# Mutating a minibinder against a Parolsenella DUF559 protein

Our target is a DUF559 domain-containing protein from Parolsenella.

Target sequence: MDICLCDISALEHVRSSGTLLPELLDRPRASRLEGCGVPGGVELDDLVVGLGLRTRPVHLLVPDGVSTHGRPGVARHRRRAALPRGSLIRVAPNVLVTGPELTLCQLAARGDYDLVDVAKLAFELCGTYLLDQDPNSWQGFVNNEVSATTVSRIGAAARSLKGSKGVARINSMLPYVLDSSHSPMETALAMLFVLPQKLGGIGLKGARMNYAISGTNRLMDLAFPGDRVGLEYKGKQYHAIEQSGRDDRRQNEIAGRGWTILNVWHEDLCDDNLFALLEDSLLRALGHRFRPSAAFYERQRLLRSRLVPGLRSFS

Starting minibinder: MSEEEQDQDMYEAVLEENLEDYREKVEVKGVSEEEAKEQFYKDLERDLSRYELELTEEQRKETEKKYFS

Co-folded model of the target and the binder:
Amino acid sequence: MDICLCDISALEHVRSSGTLLPELLDRPRASRLEGCGVPGGVELDDLVVGLGLRTRPVHLLVPDGVSTHGRPGVARHRRRAALPRGSLIRVAPNVLVTGPELTLCQLAARGDYDLVDVAKLAFELCGTYLLDQDPNSWQGFVNNEVSATTVSRIGAAARSLKGSKGVARINSMLPYVLDSSHSPMETALAMLFVLPQKLGGIGLKGARMNYAISGTNRLMDLAFPGDRVGLEYKGKQYHAIEQSGRDDRRQNEIAGRGWTILNVWHEDLCDDNLFALLEDSLLRALGHRFRPSAAFYERQRLLRSRLVPGLRSFS
Amino acid sequence: MSEEEQDQDMYEAVLEENLEDYREKVEVKGVSEEEAKEQFYKDLERDLSRYELELTEEQRKETEKKYFS
């Protein structure tokens, strides 16, 4: 009997790939659930423990007509419609996992996820990092040379899954998702400036992430190339004096090419006054007029509290 | 949406991404056009296989003519 992991279990599996993400993505593909079911509890536990999966219940995708017998520790997801080609990855002889696009569509249908959660997941899957679920992880994520998917591939998959749960929510958020984020904090930075005002983002257009500035070998973490404005996120580890010297030379080189660069320190995202100054500086550099309501600033503060570690300790 | 339309939709997404990567290799990273094109087709075929698609001979000829001639 085969199993097909989906939903939260598939997300855990892809996040567990670490630097082996390219190998996972290149494994054999399938689109049929024939032979998939819910094995006995010992057999199921052996399979998922062997894959390093700790999250319970185990989420299994099953074809129509599989038994409705209740199983402690299993969440069944039924699929009646045909699956898109290549939407399943064979990760072991008896184990399939939903690919990143189908997994995102299922996660987007979850009642415990809102649109900000959906966007954040999409940024991760389109970025070159995955959250590290090891509680002893020193930075909480692992970088890869590749992304699990892209904005355009998610779009294509969503069109092929039209009518499925979660697709409307994916289509709502996909215009605000950017490829190529390298870290959760780059994702947070992008979401704060790009998400729609209804969700507490500023709604800025034309952004690119890790954008190569022509003639410099430099990648700008978040860029508005049409305006030649960029932001570089400086984490707590960038406070070292050595980094300041290299940063000054980098800024001089880029300024000579007509770019305005804003350095963003972690504290600038945490402190309400510093964030207001950063926002004002960016909007002035873009020539952007922005006169939001008091209700917007409340939504913005809530968004920051969800995306930025340490916010409550500075407010 | 027909199966053929779904396949073409994914093919175009994968193709455009690999063309952008090729351009970056040549224009930013200084890879020779010959090396970048060889890697482009290798990566394109790999990426298409992730969706159970293949690069047909007709598609290869069209791509060569449109982007590399």

Every structure and binding change I describe is a computational prediction, not a measurement.

## V14D

A quick pass on V14D: it seems to hurt predicted binding badly. In the starting design, V14 sits on the binder's first helix and only grazes target R153. With aspartate, the model cannot place the binder reliably. Perhaps this spot tolerates a charge poorly, even with an arginine nearby.

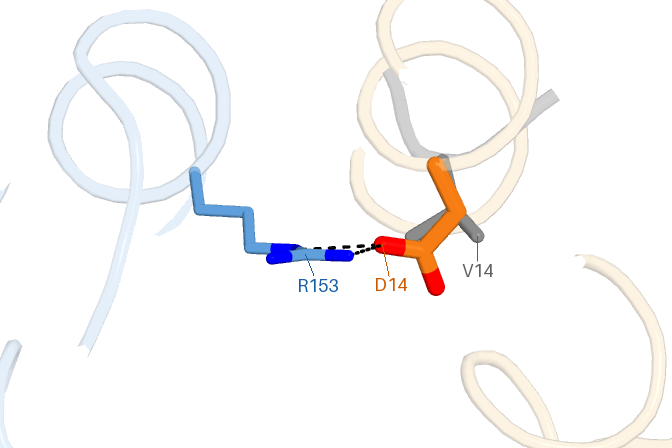
V14D beside target R153, with the old side chain in gray, the new one in orange and the target residue in blue. Only one of the repeated predictions is pictured each time, with dashes for its possible hydrogen bonds; a bond that most other predictions lack is treated as absent in the text.

## Y51L

Y51L is predicted to weaken binding sharply. Y51, on the binder's second helix, hydrogen bonds to target E101 and rests against both E101 and R153. The variant has no trustworthy pose, but leucine lacks the hydroxyl and the ring, so either loss could matter.

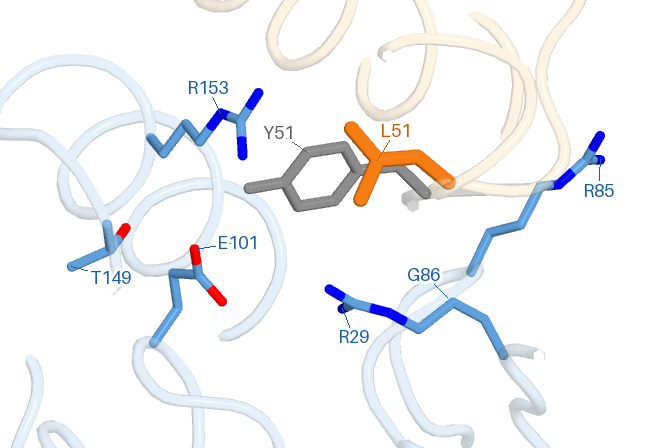
Y51L among target residues including E101 and R153.

## R50K + E52Y

I'd call R50K + E52Y a heavy loser for predicted binding. The binder's R50, on the second helix, forms a salt bridge with target D26, while its loop residue E52 makes backbone-mediated hydrogen bonds with target R85 and G86. The variant's placement is uncertain, and I can't divide the blame between the mutations.

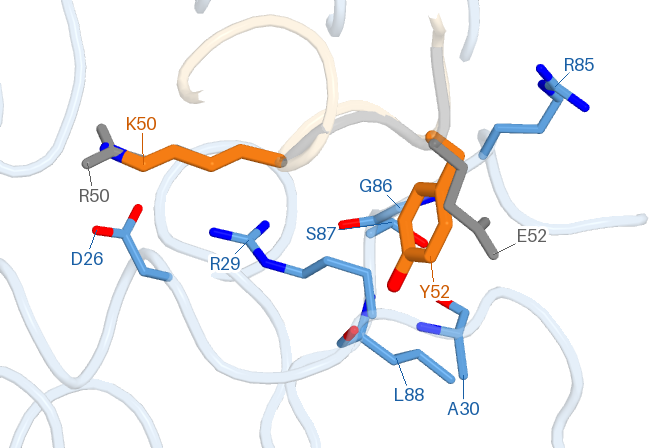
R50K + E52Y laid onto the earlier design's pose, near target D26, R29, R85 and G86.

## R50K + E52P

At a glance, R50K + E52P seems to hurt modelled binding severely. Again, no dependable pose emerges. Proline could constrain the loop that meets target R85 and G86, but both double mutants contain K50, so the lysine is also a suspect.

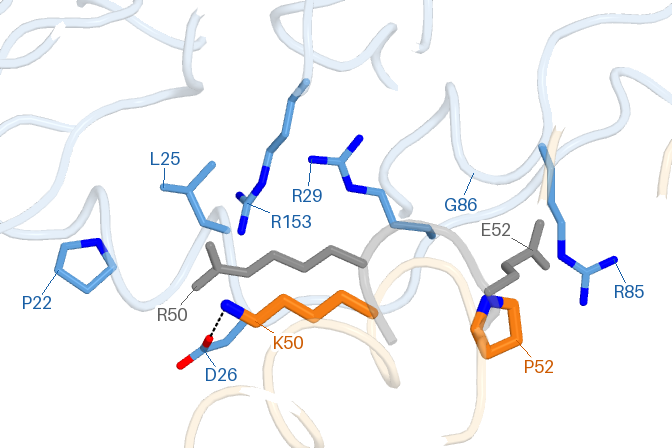
R50K + E52P with target residues including D26, R29, R85 and G86.

## R50L

R50L greatly weakens predicted binding. Leucine keeps the backbone hydrogen bond to target R29 but gives up the D26 salt bridge and the packing against L25 and R29. Binder R46 also loses touch with D26. Apparently the backbone contact alone is not enough.

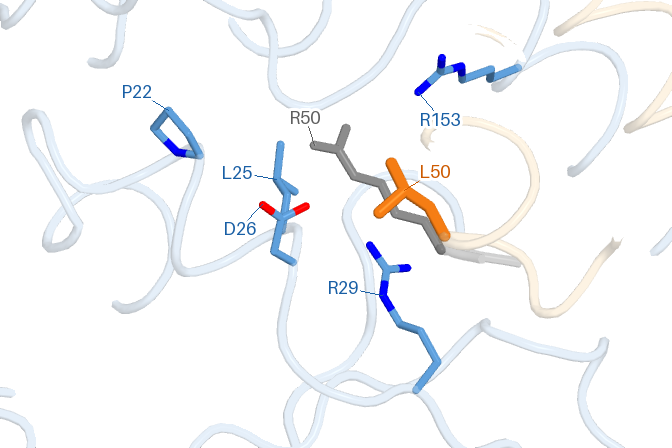
R50L with target P22, L25, D26, R29 and R153.

## M10E + Y41W

I'd call M10E + Y41W a loser for computed binding, by a wide margin. M10, on the binder's first helix, lies against target R153 and A156; Y41, on its second, has no lasting target contact. Charging a packing residue could be costly, but with two mutations and no reliable pose, that remains a guess.

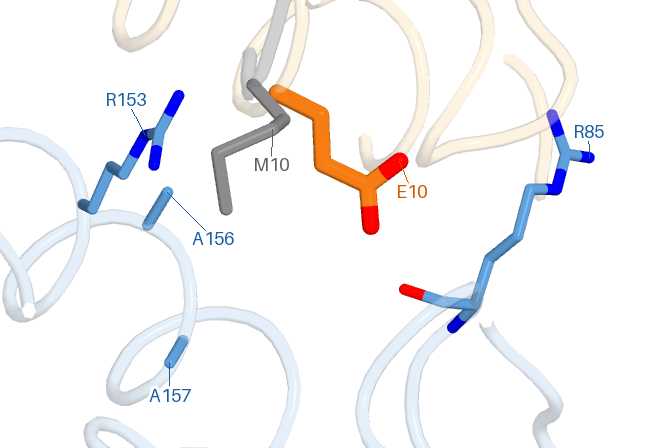
M10E with target R85, R153, A156 and A157.

## E16K

A quick look at E16K: it seems to help predicted binding. Neither side chain at this first-helix position touches the target consistently, so contacts don't explain the gain. This variant replaces the starting design as the running best, and we carry K16 forward.

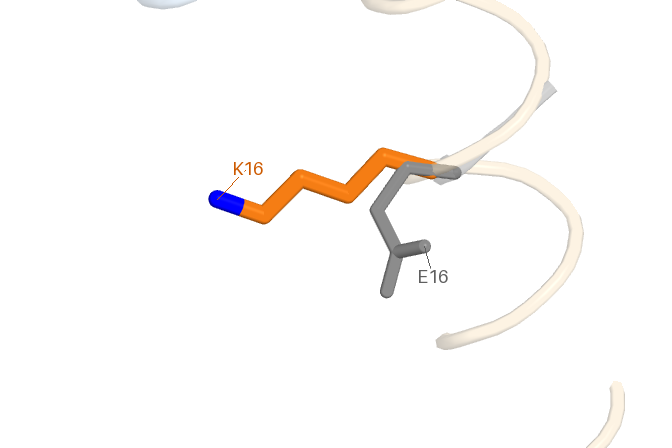
E16K, with no target residue close enough to be drawn.

## R46W

R46W is expected to weaken binding relative to our new running best. On the second helix, tryptophan still leans on target D26, as arginine does, but binder R50 loses its salt bridge to that aspartate. The bulky ring may disturb the neighboring pair.

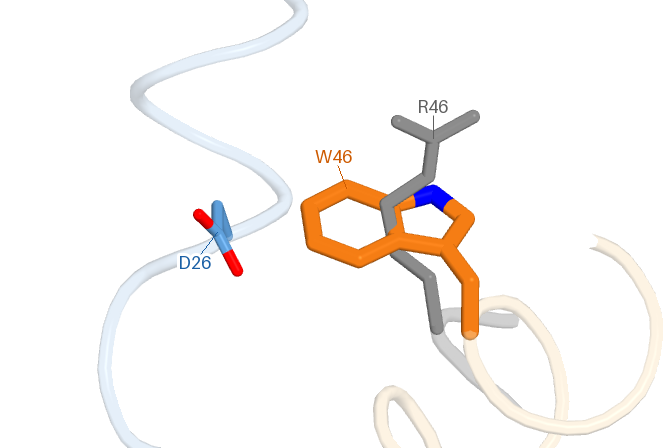
R46W beside target D26.

## R50Q

I'd put R50Q down as a loser for predicted binding. Glutamine preserves the packing against target L25 and R29 and hydrogen bonds to D26 and R153. Yet the D26 salt bridge goes, as does binder E17's hydrogen bond to target S152. Neutral hydrogen bonds seem an incomplete substitute for the charge pair.

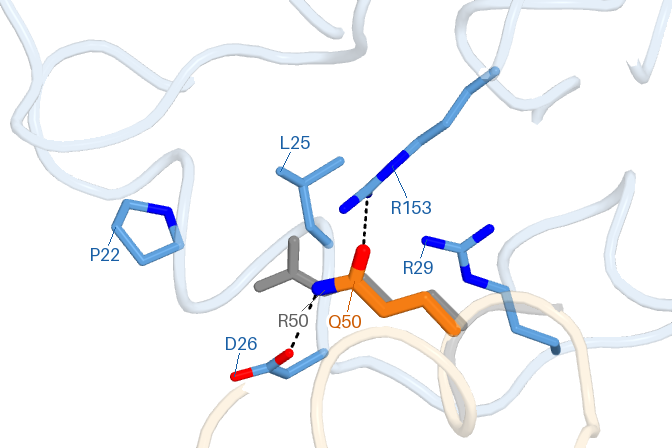
R50Q with target P22, L25, D26, R29 and R153.

## D9E

A quick pass on D9E: it seems binding-neutral in the model. Either acid on the first helix forms a salt bridge with target R159, which may be why little changes. The side chain's packing shifts from target A156 to R159, and binder R46 and R50 shed some packing. We keep D9.

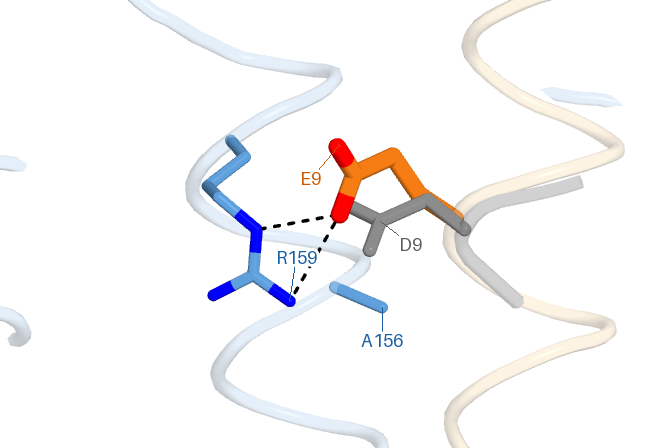
D9E with target A156 and R159.

## D47N

D47N leaves predicted binding about unchanged. This second-helix residue trades its salt bridge with target R153 for a hydrogen bond and stays packed against it. Meanwhile, binder R46 gains a salt bridge to target D26, and binder E17 loses its bond to target S152. These shifts may cancel, and the running best stands.

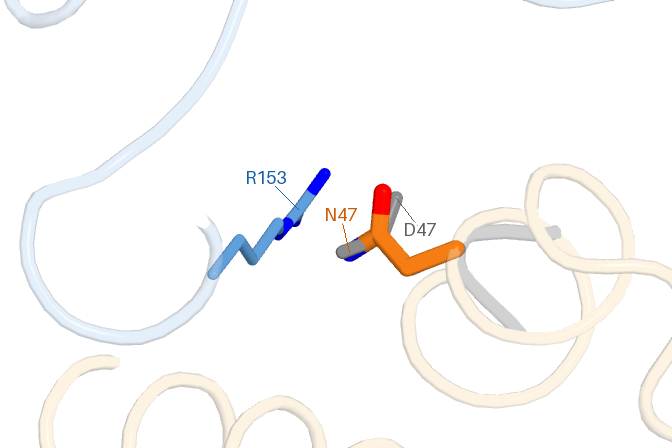
D47N beside target R153.

## D47E

I'd call D47E a winner for predicted binding. Glutamate keeps the salt bridge to target R153, though it no longer packs there. As with asparagine, binder R46 gains a bridge to target D26 and the bond to target S152 disappears. Holding both salt bridges at once may be the advantage. E47 joins K16 in the running best.

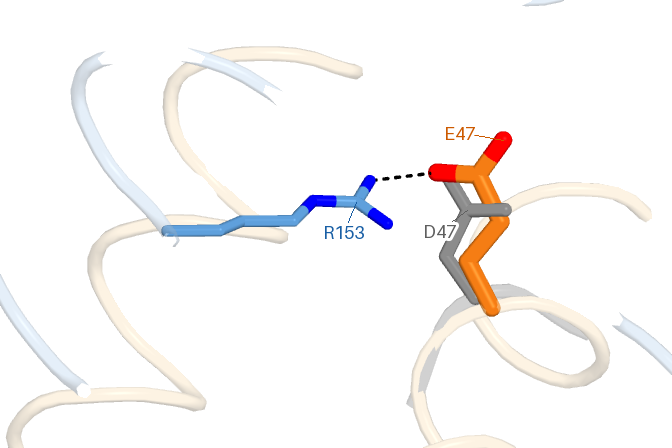
D47E beside target R153.

## R50E

On a quick look, R50E seems to hurt computed binding greatly. Glutamate gains a salt bridge with target R153, but puts a negative charge beside target D26, and both binder positions 46 and 50 lose their bridges to that aspartate. I infer that the new pairing cannot repay the damage around D26.

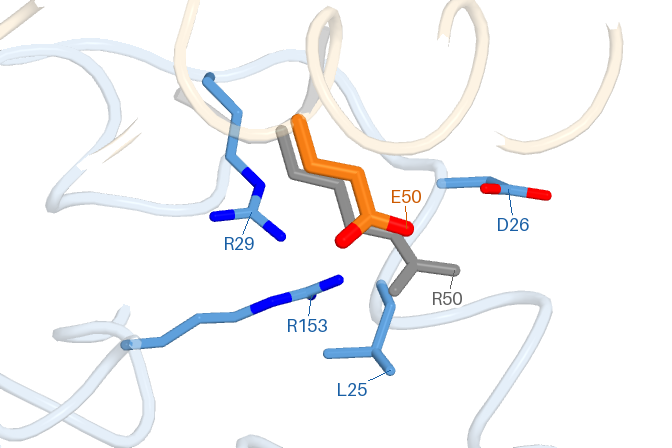
R50E with target L25, D26, R29 and R153.

## E3D

E3D is predicted to leave binding essentially unchanged. Near the start of the binder's first helix, E3 touches target R85 and forms a salt bridge with it; the shorter aspartate makes no persistent contact. That pairing looks dispensable, perhaps because binder D7 also engages R85. We keep E3.

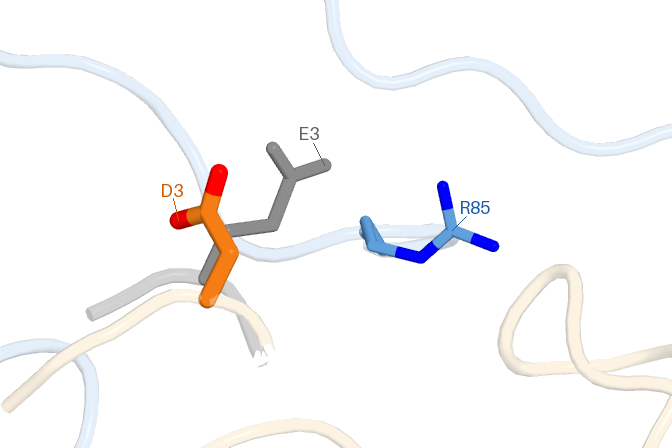
E3D beside target R85.

## E17D + E24T

I'd count E17D + E24T a winner for modelled binding. Both sit on the binder's first helix. D17 retains the hydrogen bond to target T150 and the salt bridge to R153, despite lying near the target's acidic D179. T24 drops a glancing contact with target A212.

Elsewhere, binder M10 gains packing against target A157, and binder A13 against target R153. The helix may be settling more snugly, though I can't credit either mutation alone. Both enter the running best.

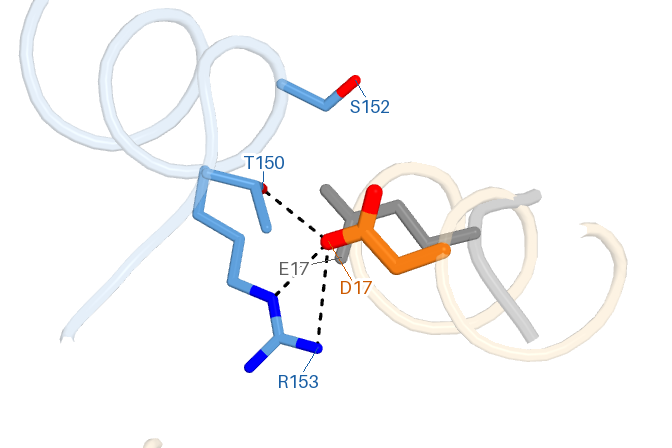
E17D with target T150, S152 and R153.

## R50I

A quick pass on R50I: it seems to hurt predicted binding severely. Isoleucine only rests against target R29, losing the D26 salt bridge, the L25 contact and the backbone hydrogen bond. As with leucine, a hydrocarbon side chain appears ill-suited to this charged patch.

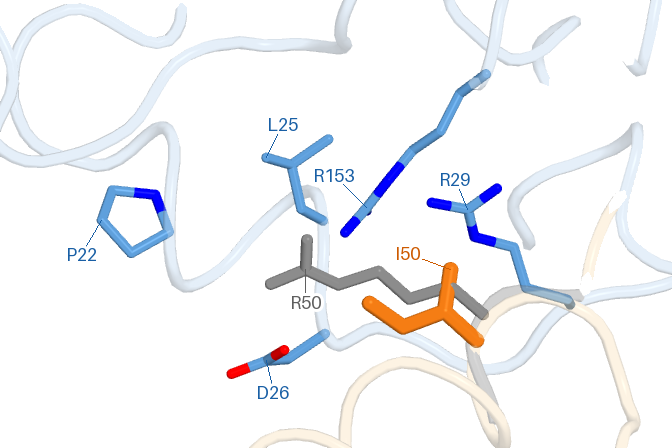
R50I with target P22, L25, D26, R29 and R153.

## E47W

E47W weakens binding in the prediction. Tryptophan lies against target R153 but cannot form the salt bridge, and binder E3, R46 and R50 each lose some packing. Since neutral asparagine is tolerated here in an earlier variant, I suspect bulk or lost polar bonding, beyond charge alone.

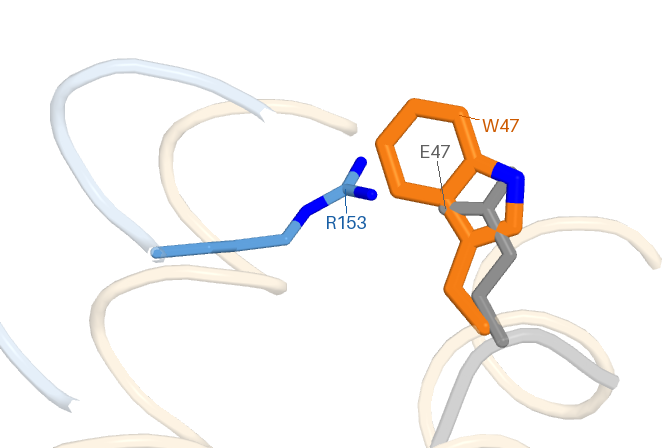
E47W beside target R153.

## E16K + E17D + E24T + D47E

These mutations together give our best design, which is predicted to bind far better than the start, with a confidently modelled interface.

Final sequence: MSEEEQDQDMYEAVLKDNLEDYRTKVEVKGVSEEEAKEQFYKDLERELSRYELELTEEQRKETEKKYFS

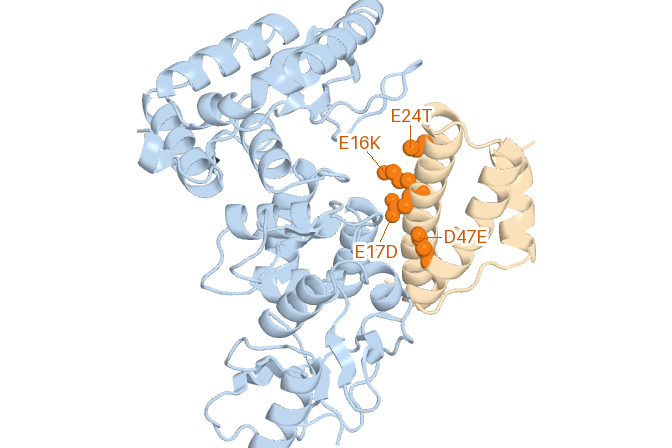
The final complex, with the target in pale blue, the binder in pale orange and the side chains that differ from the start as orange spheres.

So what does this target want? The predictions favor surrounding its R153 with both acids and packing groups. On the binder, D17 and E47 supply the salt bridges, while M10, A13, V14 and Y51 pack around it, and Y51 also hydrogen bonds to target E101. Glutamate is the best residue tried at position 47; aspartate at 17 is supported only together with T24.

At target D26, the predictions favor arginines at binder positions 46 and 50, and every replacement tried at either fares worse. Toward the edges, either acid at binder position 9 serves target R159, and binder D7 and E52 meet the target's R85 loop, although neither is tested alone. Lysine is favored at binder position 16 without any steady contact.

What the predictions disfavor on the binder is an aliphatic or acidic residue at 50, tryptophan at 46 or 47, leucine at 51 and aspartate at 14. Being near a target arginine is not, by itself, a reason to add an acid.